# Redesigning a minibinder for a DUF1320 domain-containing protein from Nitrospirota

Target sequence: MYITATDICAVIKEAAVIELTDDENTGSANVDFVNSAITQSDGVIDSYLATRYKLPLSLVPDVIKSVAVTLTVYNLYQRSSLEIDEKIKRAYTDAVSLLKDISKGAASLGLEERTTTSADLAESNKTTTDRVFTLDKLKGW

Starting binder: QPKRMSRKQFFQFLQRASQRARARAEAAGMSPEDITQEALRATFEAMMNYLDQLADDDDDDDDDQ

The two are predicted to dock like this:
């Protein structure tokens, strides 16, 4: 986990969190929906970082936490019935592009990278999700 | 301040925003957890301000006469 629900409230204010999660108009933020959005963001970040870095990271850089905030805010808007602000969409796109650059080594976190091919193949194992073949030509066997 | 940052510039922008926010929070004597939250808040705000400026600069349709 890169960030917490408290971090989200610190960033976008509780009123915004309430608007994005309070589907039943209780007057309070739904922390379960916030935590679900965070979990989605963690999965995306892990999928990109695992191709190059040992997880969990020994130290989570602020840039990764900021990406997690950005993805989580987008996830909260996407689950809501609210229109997504264009700058939130742009922020999401930029965050994903940064993760792609990090996974390719075009941008470096300065942390210990994975050094074993077997671990890379195991981490890229597609048997659980059968996704786009995002790791290079090496098969996940 | 460029209209659009390259991806490398964007990475550095986030790092600088966070580093500046941490320095301010440390000078203010905040706890480590509060420093981290302030860094996240200030970085997100800086990014939103950048994107707002970019949207204003991208409104060229009226200038295209």
């Amino acid at each position: 986990m890169y960030i917490t629900a408290t971090d989200i409230c610190a960033v976008i204010k509780e009123a915004a969190v309430i608007e994005l999660t309070d589907d039943e108009n209780t007057g309070s933020a739904n922390v379960d929906f916030v935590n679900s959005a965070i979990t989605q963001s963690d999965g995306v970040i892990d999928s990109y970082l695992a191709t190059r870095y040992k997880l969990p990271l020994s130290l989570v850089p602020d840039v990764i936490k900021s990406v997690a905030v950005t993805l989580t805010v987008y996830n909260l808007y996407q689950r809501s019935s609210l229109e997504i602000d264009e700058k939130i969409k742009r922020a999401y796109t930029d965050a994903v592009s940064l993760l792609k650059d990090i996974s390719k080594g075009a941008a470096s976190l300065g942390l210990e990278e994975r050094t074993t091919t077997s671990a890379d193949l195991a981490e890229s194992n597609k048997t659980t999700t059968d996704r786009v073949f995002t790791l290079d030509k090496l098969k996940g066997w | 301040q460029p209209k659009r940052m390259s991806r490398k510039q964007f990475f550095q922008f986030l790092q600088r925003a966070s580093q500046r926010a941490r320095a301010r929070a440390e000078a203010a004597g905040m706890s480590p957890e509060d420093i981290t939250q302030e860094a996240l808040r200030a970085t997100f705000e800086a990014m939103m301000n950048y994107l707002d400026q970019l949207a204003d600069d991208d409104d060229d349709d009226d200038d295209d006469q």

Every structure and binding outcome here comes from computer prediction rather than measurement.

## F10L+L40R+L51F

Introduce F10L+L40R+L51F and what you get is a large decline in predicted binding. In the starting binder, F10 rests against the target's D94, L40 against its D7 and K65, and L51 against its K87, R90 and A91. The variant cannot be placed on the target with confidence, so there are no new contacts to interpret. The starting design remains the template, the best design so far, on which each variant is built.

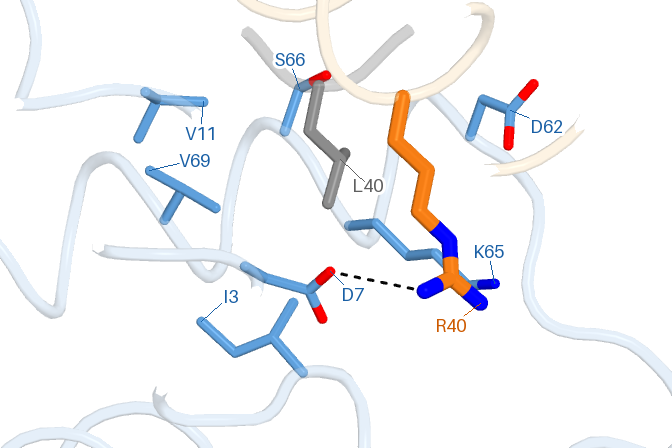
L40R among target residues D7, V11, K65 and V69, with the old side chain gray, the new one orange and the target's residues blue. Each close-up shows one of several predicted models, with close polar atoms joined by dashes; the description keeps to bonds found in a majority of the models.

## T36E+F44Y

The T36E+F44Y variant is expected to bind on par with the template. In the binder's second helix, T36 only grazes the target's K65, while glutamate forms a salt bridge with it. Y44 keeps phenylalanine's hydrophobic partners on the target: V11, I12, V69 and V73. The extra bridge brings no evident net benefit, and neither substitution is kept.

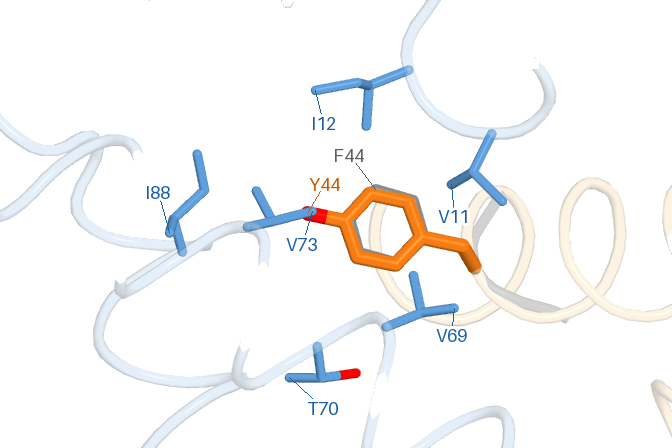
F44Y beside target residues V11, I12, V69 and V73.

## D52S

When you put D52S into the binder, predicted affinity holds. Serine still lies against the target's K87 but gives up aspartate's salt bridge, suggesting that this charge pair adds little. The template keeps D52.

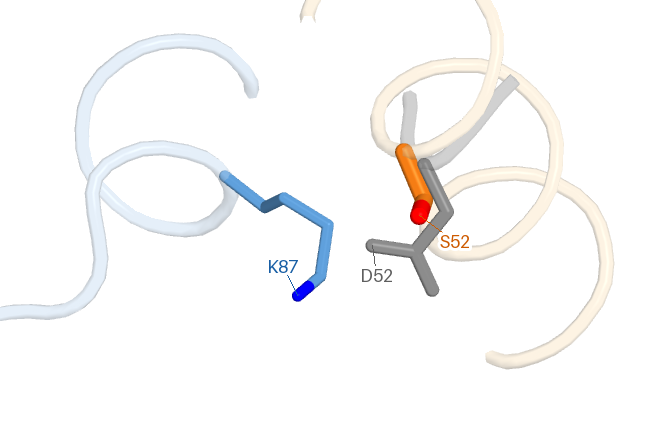
D52S next to the target's K87.

## F10L+F44Y+M47H

Summary for F10L+F44Y+M47H: a predicted improvement. L10, in the first helix, preserves the contact with the target's D94. Y44 stays on the hydrophobic patch, trading target V73 for T70. At position 47, methionine lies against target T70 and A91, whereas histidine keeps A91 and hydrogen-bonds to D94. The binder's L40 also picks up target V11, S66 and V69.

A polar partner for the D94 carboxylate is a plausible benefit, but no substitution can be credited individually. All three enter the template.

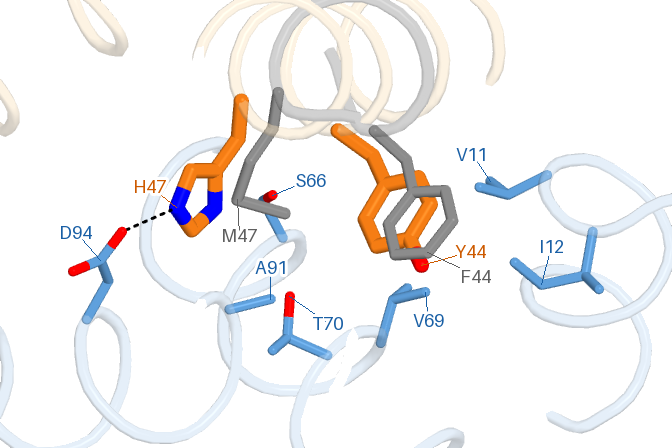
F44Y and M47H with target residues V11, I12, V69, T70, A91 and D94.

## A39R+L51D

A39R+L51D is worth a look, because it is predicted to impair binding. Where alanine hardly reaches the target's D62, R39 forms a salt bridge, and it also hydrogen-bonds to the backbone of target W141. D51, however, abandons leucine's packing against target K87, R90 and A91. The binder shifts, and its S18 loses hold of D62. Lost packing or the bulky arginine could be responsible, and the template stands.

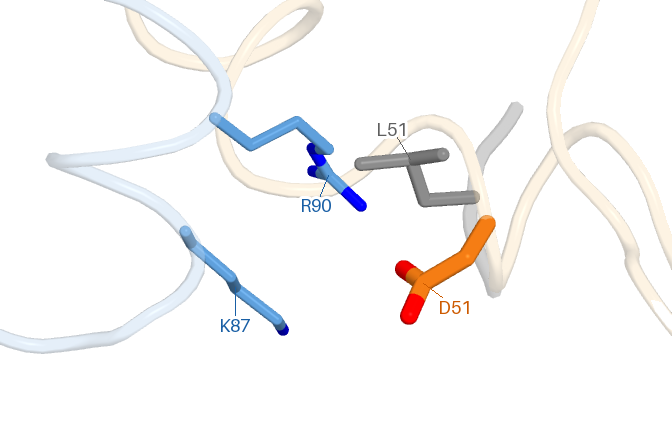
L51D near target residues K87 and R90, with the old binder laid onto the new pose.

## T36S

Introduce T36S and what you get is no real shift in predicted binding. Threonine and serine both just brush the target's D62 and K65, so the missing methyl group probably has little to do. T36 stays.

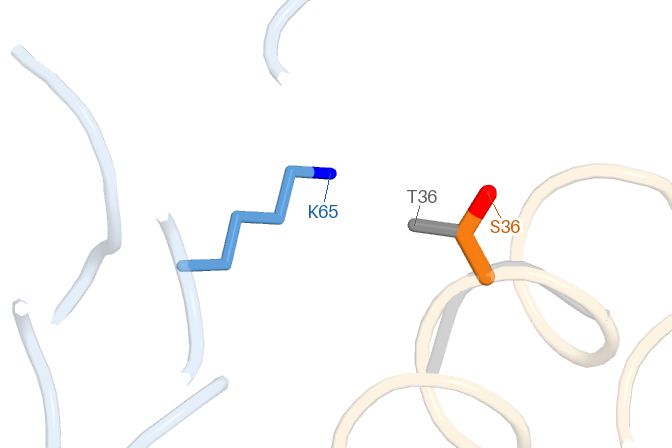
T36S near the target's K65.

## L51M+L54V

The L51M+L54V variant is predicted to bind more weakly than the template. M51 keeps target R90 and A91, exchanges K87 for D94 and adds a backbone hydrogen bond with R90. V54 loses leucine's faint touch on R90, and the binder's L10 leaves D94. These mixed changes offer no clear explanation, and both leucines stay.

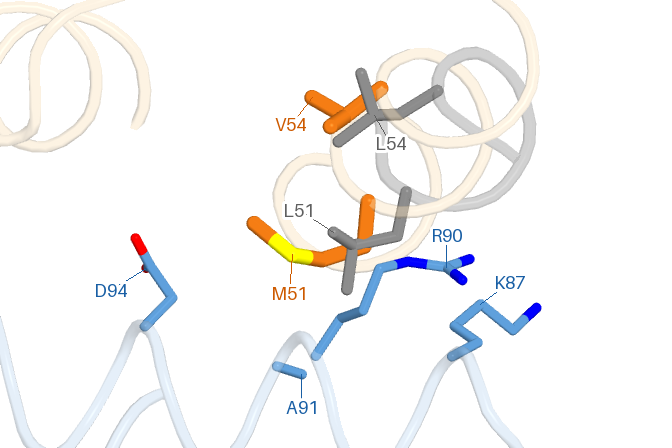
L51M and L54V with target residues K87, R90, A91 and D94.

## L10S+R41K

When you put L10S+R41K into the binder, predicted affinity falls. Serine loses leucine's contact with the target's D94, while K41, like arginine, only skims target A10 and V11. The binder's H47 also slips off target A91. Reduced packing is a possible cause, and the pair is dropped.

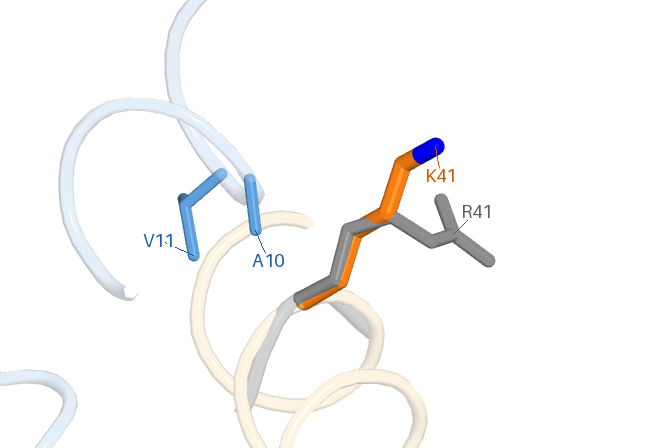
R41K near target residues A10 and V11.

## R22E

Summary for R22E: a predicted setback. R22, in the first helix, forms a salt bridge with the target's D62, and glutamate puts a negative charge there instead. Turning attraction into repulsion likely explains the decline, so R22 stays.

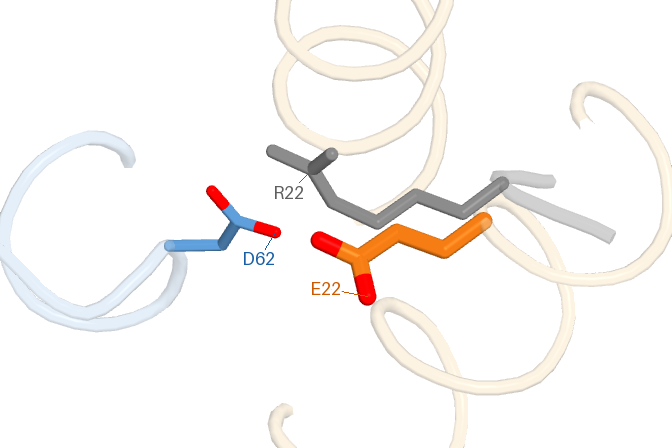
R22E next to the target's D62.

## A39G

A39G is worth a look, because it is predicted to improve binding. Both residues have only marginal contact with the target's D62, and the differences appear elsewhere. The binder's R7 gains a salt bridge with target D94 and a hydrogen bond to S97, and its F11 exchanges target L98 for I102.

Glycine usually destabilizes a helix, but here removing a methyl group may let the binder settle more favorably. G39 joins the template.

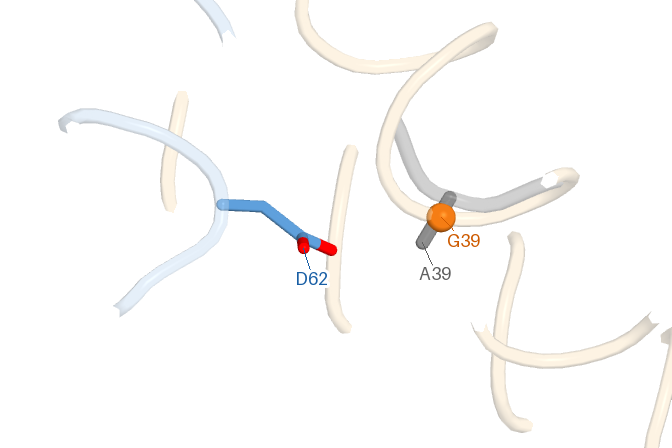
A39G near the target's D62.

## R7Q+L40Y

Introduce R7Q+L40Y and what you get is a steep decline in predicted binding. Neutral Q7 still touches the target's S97 and D101, but loses arginine's salt bridges to D94 and D101 and its hydrogen bond to S97. Y40 hydrogen-bonds to target D7 but gives up leucine's packing on S66 and V69. Both helices lose contacts, either could contribute, and the template is unchanged.

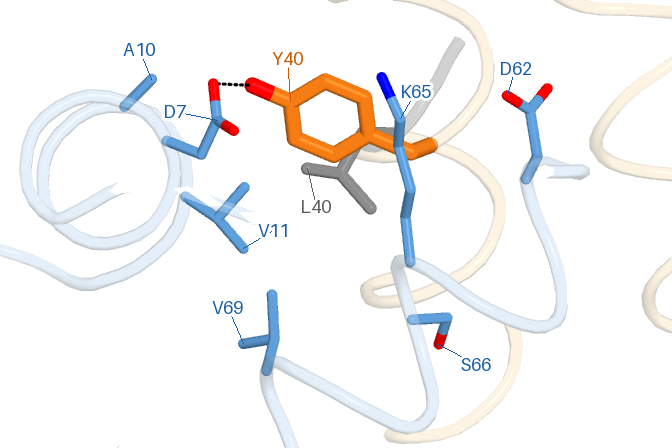
L40Y among target residues D7, V11, D62, K65, S66 and V69.

## F11Y+H47I+L51F

The F11Y+H47I+L51F variant is expected to bind far more weakly than the template. F11 lies against target V63, I102, A107, S108 and L109, of which tyrosine retains only V63. Isoleucine cannot make histidine's hydrogen bond to target D94. F51 reaches more of the target, adding K87 and R90, but the whole binder shifts. A hydroxyl in a largely nonpolar site and the missing hydrogen bond are both suspects. Nothing carries forward.

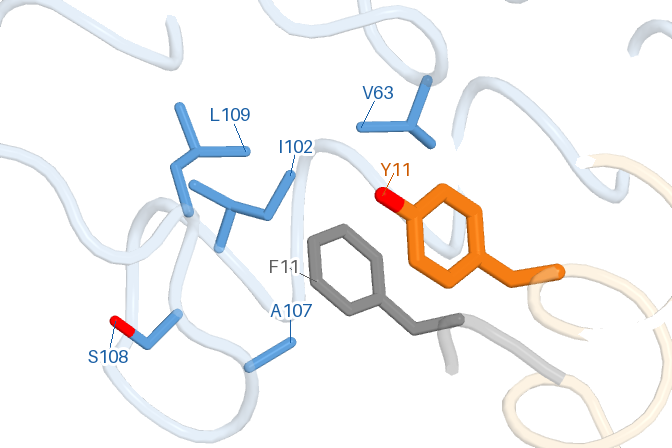
F11Y with target residues V63, I102, A107, S108 and L109.

## Q15H+L40F+L51P

When you put Q15H+L40F+L51P into the binder, predicted affinity falls sharply. Position 15 has little target contact as either residue. F40 trades target S66 for D62, and P51 loses leucine's packing on target A91 and D94. Proline also lacks the backbone NH a helix needs, so it may distort the second helix, though its effect is not isolated. The variant is set aside.

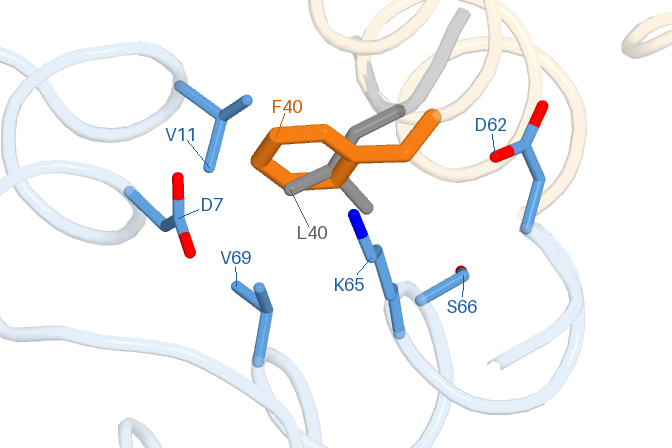
L40F among target residues D7, V11, D62, K65, S66 and V69.

## L10Q

Summary for L10Q: a setback in predicted binding. In this template, leucine only brushes the target's D94 and L98, whereas glutamine hydrogen-bonds to D94. That bond may not repay the cost of taking polar groups out of water, or leucine may help hold the binder's own helices together. Either idea also fits the earlier variant containing L10S. L10 stays.

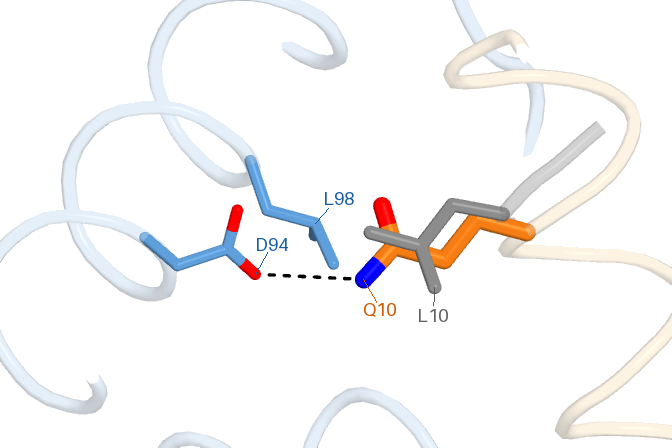
L10Q beside target residues D94 and L98.

## G39S

G39S is worth a look, because it is predicted to impair binding. Serine, like glycine, scarcely touches the target's D62, but the gains that came with A39G disappear: the binder's R7 lets go of target D94 and S97, and its F11 leaves I102. Even a small side chain here seems to alter how the binder sits, so glycine stays.

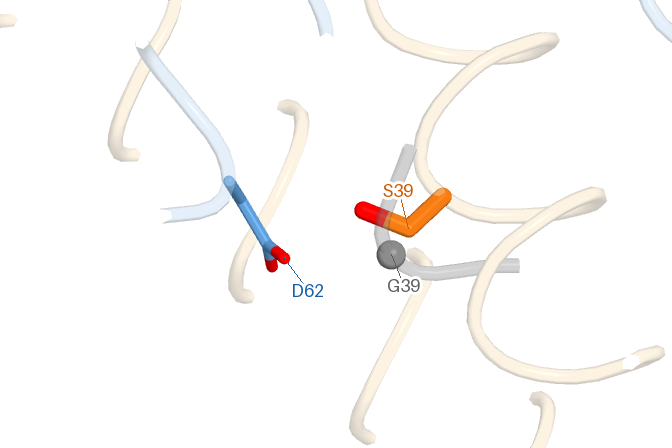
G39S near the target's D62.

## L40Y

Introduce L40Y alone and what you get is a decline in predicted binding. Tyrosine again gains a hydrogen bond to the target's D7 while leaving S66 and V69, and the binder's R7 loses its bonds to target D94 and S97. Branched leucine appears to fit this site better than a rigid ring, and it stays. The larger drop with R7Q+L40Y suggests that removing the arginine carries its own cost.

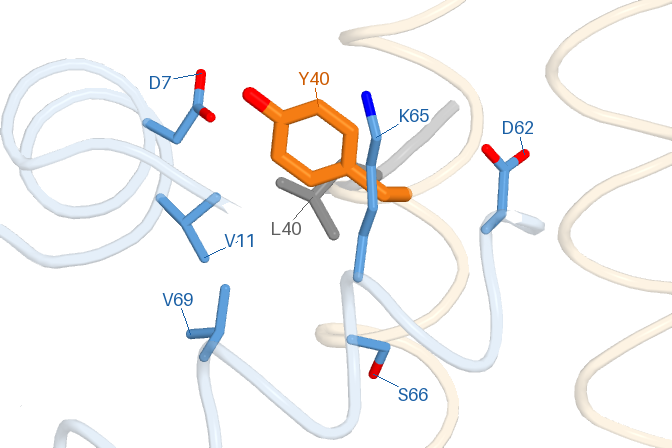
L40Y with target residues D7, V11, D62, K65, S66 and V69.

## P2F+F11L

The P2F+F11L variant is predicted to bind more strongly than the template. Position 2, in the binder's opening loop, has no lasting target contact before or after. L11 keeps target V63 and L109 but releases I102, A107 and S108. Meanwhile, the binder's Q15 packs against S108 and hydrogen-bonds to its side chain and backbone.

The smaller leucine may make room for Q15 one helical turn away, although a contribution from P2F cannot be excluded. Both enter the template.

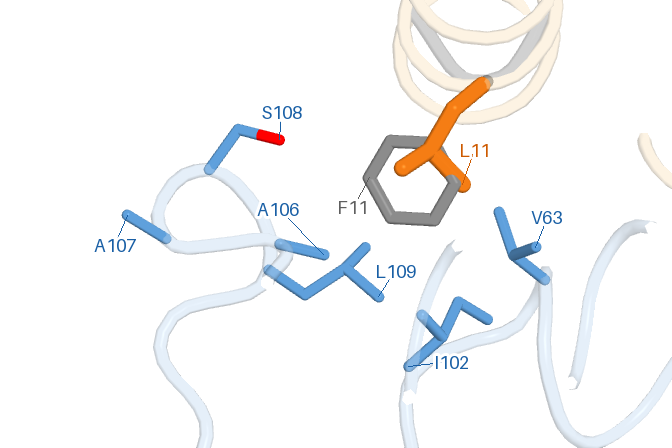
F11L with target residues V63, I102, A107, S108 and L109.

## L40F+R41K

When you put L40F+R41K into the binder, predicted affinity falls. F40 again swaps the target's S66 for D62, where it makes a backbone hydrogen bond. K41 rests on target V11 but loses arginine's hydrogen bond to the backbone of A10. A poorly fitting ring would agree with L40Y, though the lysine may matter too. Neither is kept.

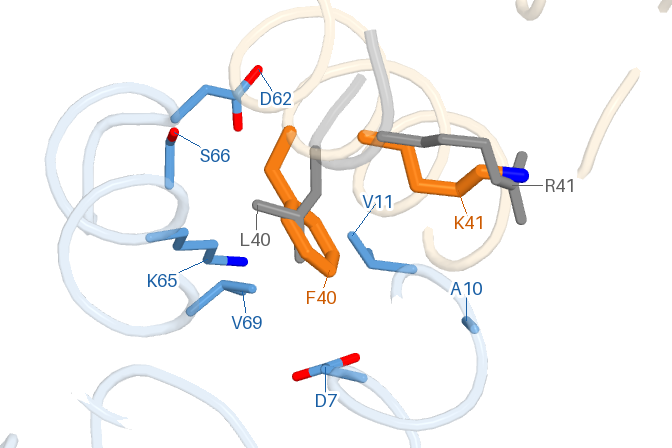
L40F and R41K among target residues D7, A10, V11, D62, S66 and V69.

## The resulting design

The best design carries P2F+F10L+F11L+A39G+F44Y+M47H. It is predicted to bind far better than the starting binder, with a confidently modelled interface.

Final binder: QFKRMSRKQLLQFLQRASQRARARAEAAGMSPEDITQEGLRATYEAHMNYLDQLADDDDDDDDDQ

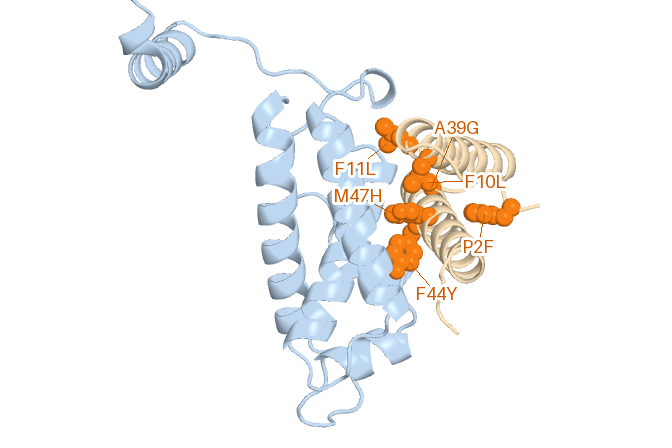
The whole final complex, with the target pale blue, the binder pale orange and side chains that differ from the start as orange spheres.

## What this target wants from a binder

The predictions favor well-fitted hydrophobic side chains flanked by partners for the target's aspartates. On the binder's second helix, L40 and an aromatic at 44 cover the target patch around V11 and V69, while L51 lies against target A91 and D94. On the first helix, L11 and L14 meet target V63. Glycine is preferred at binder position 39 and leucine at 10, despite little direct contact.

The modelled polar anchors are the binder's R7 for target D94 and D101, H47 for D94, S18 and R22 for D62, Q15 for S108, and R41 for the backbone of A10. Binder positions 36 and 52 appear more forgiving.

The predictions argue against a negative charge at binder position 22, larger residues at 40, a side chain at 39 and polar residues at 10. Every variant that replaces L51 also fares worse, though always alongside other substitutions. Above all, a new hydrogen bond or salt bridge does not guarantee better predicted binding, especially when it displaces existing packing.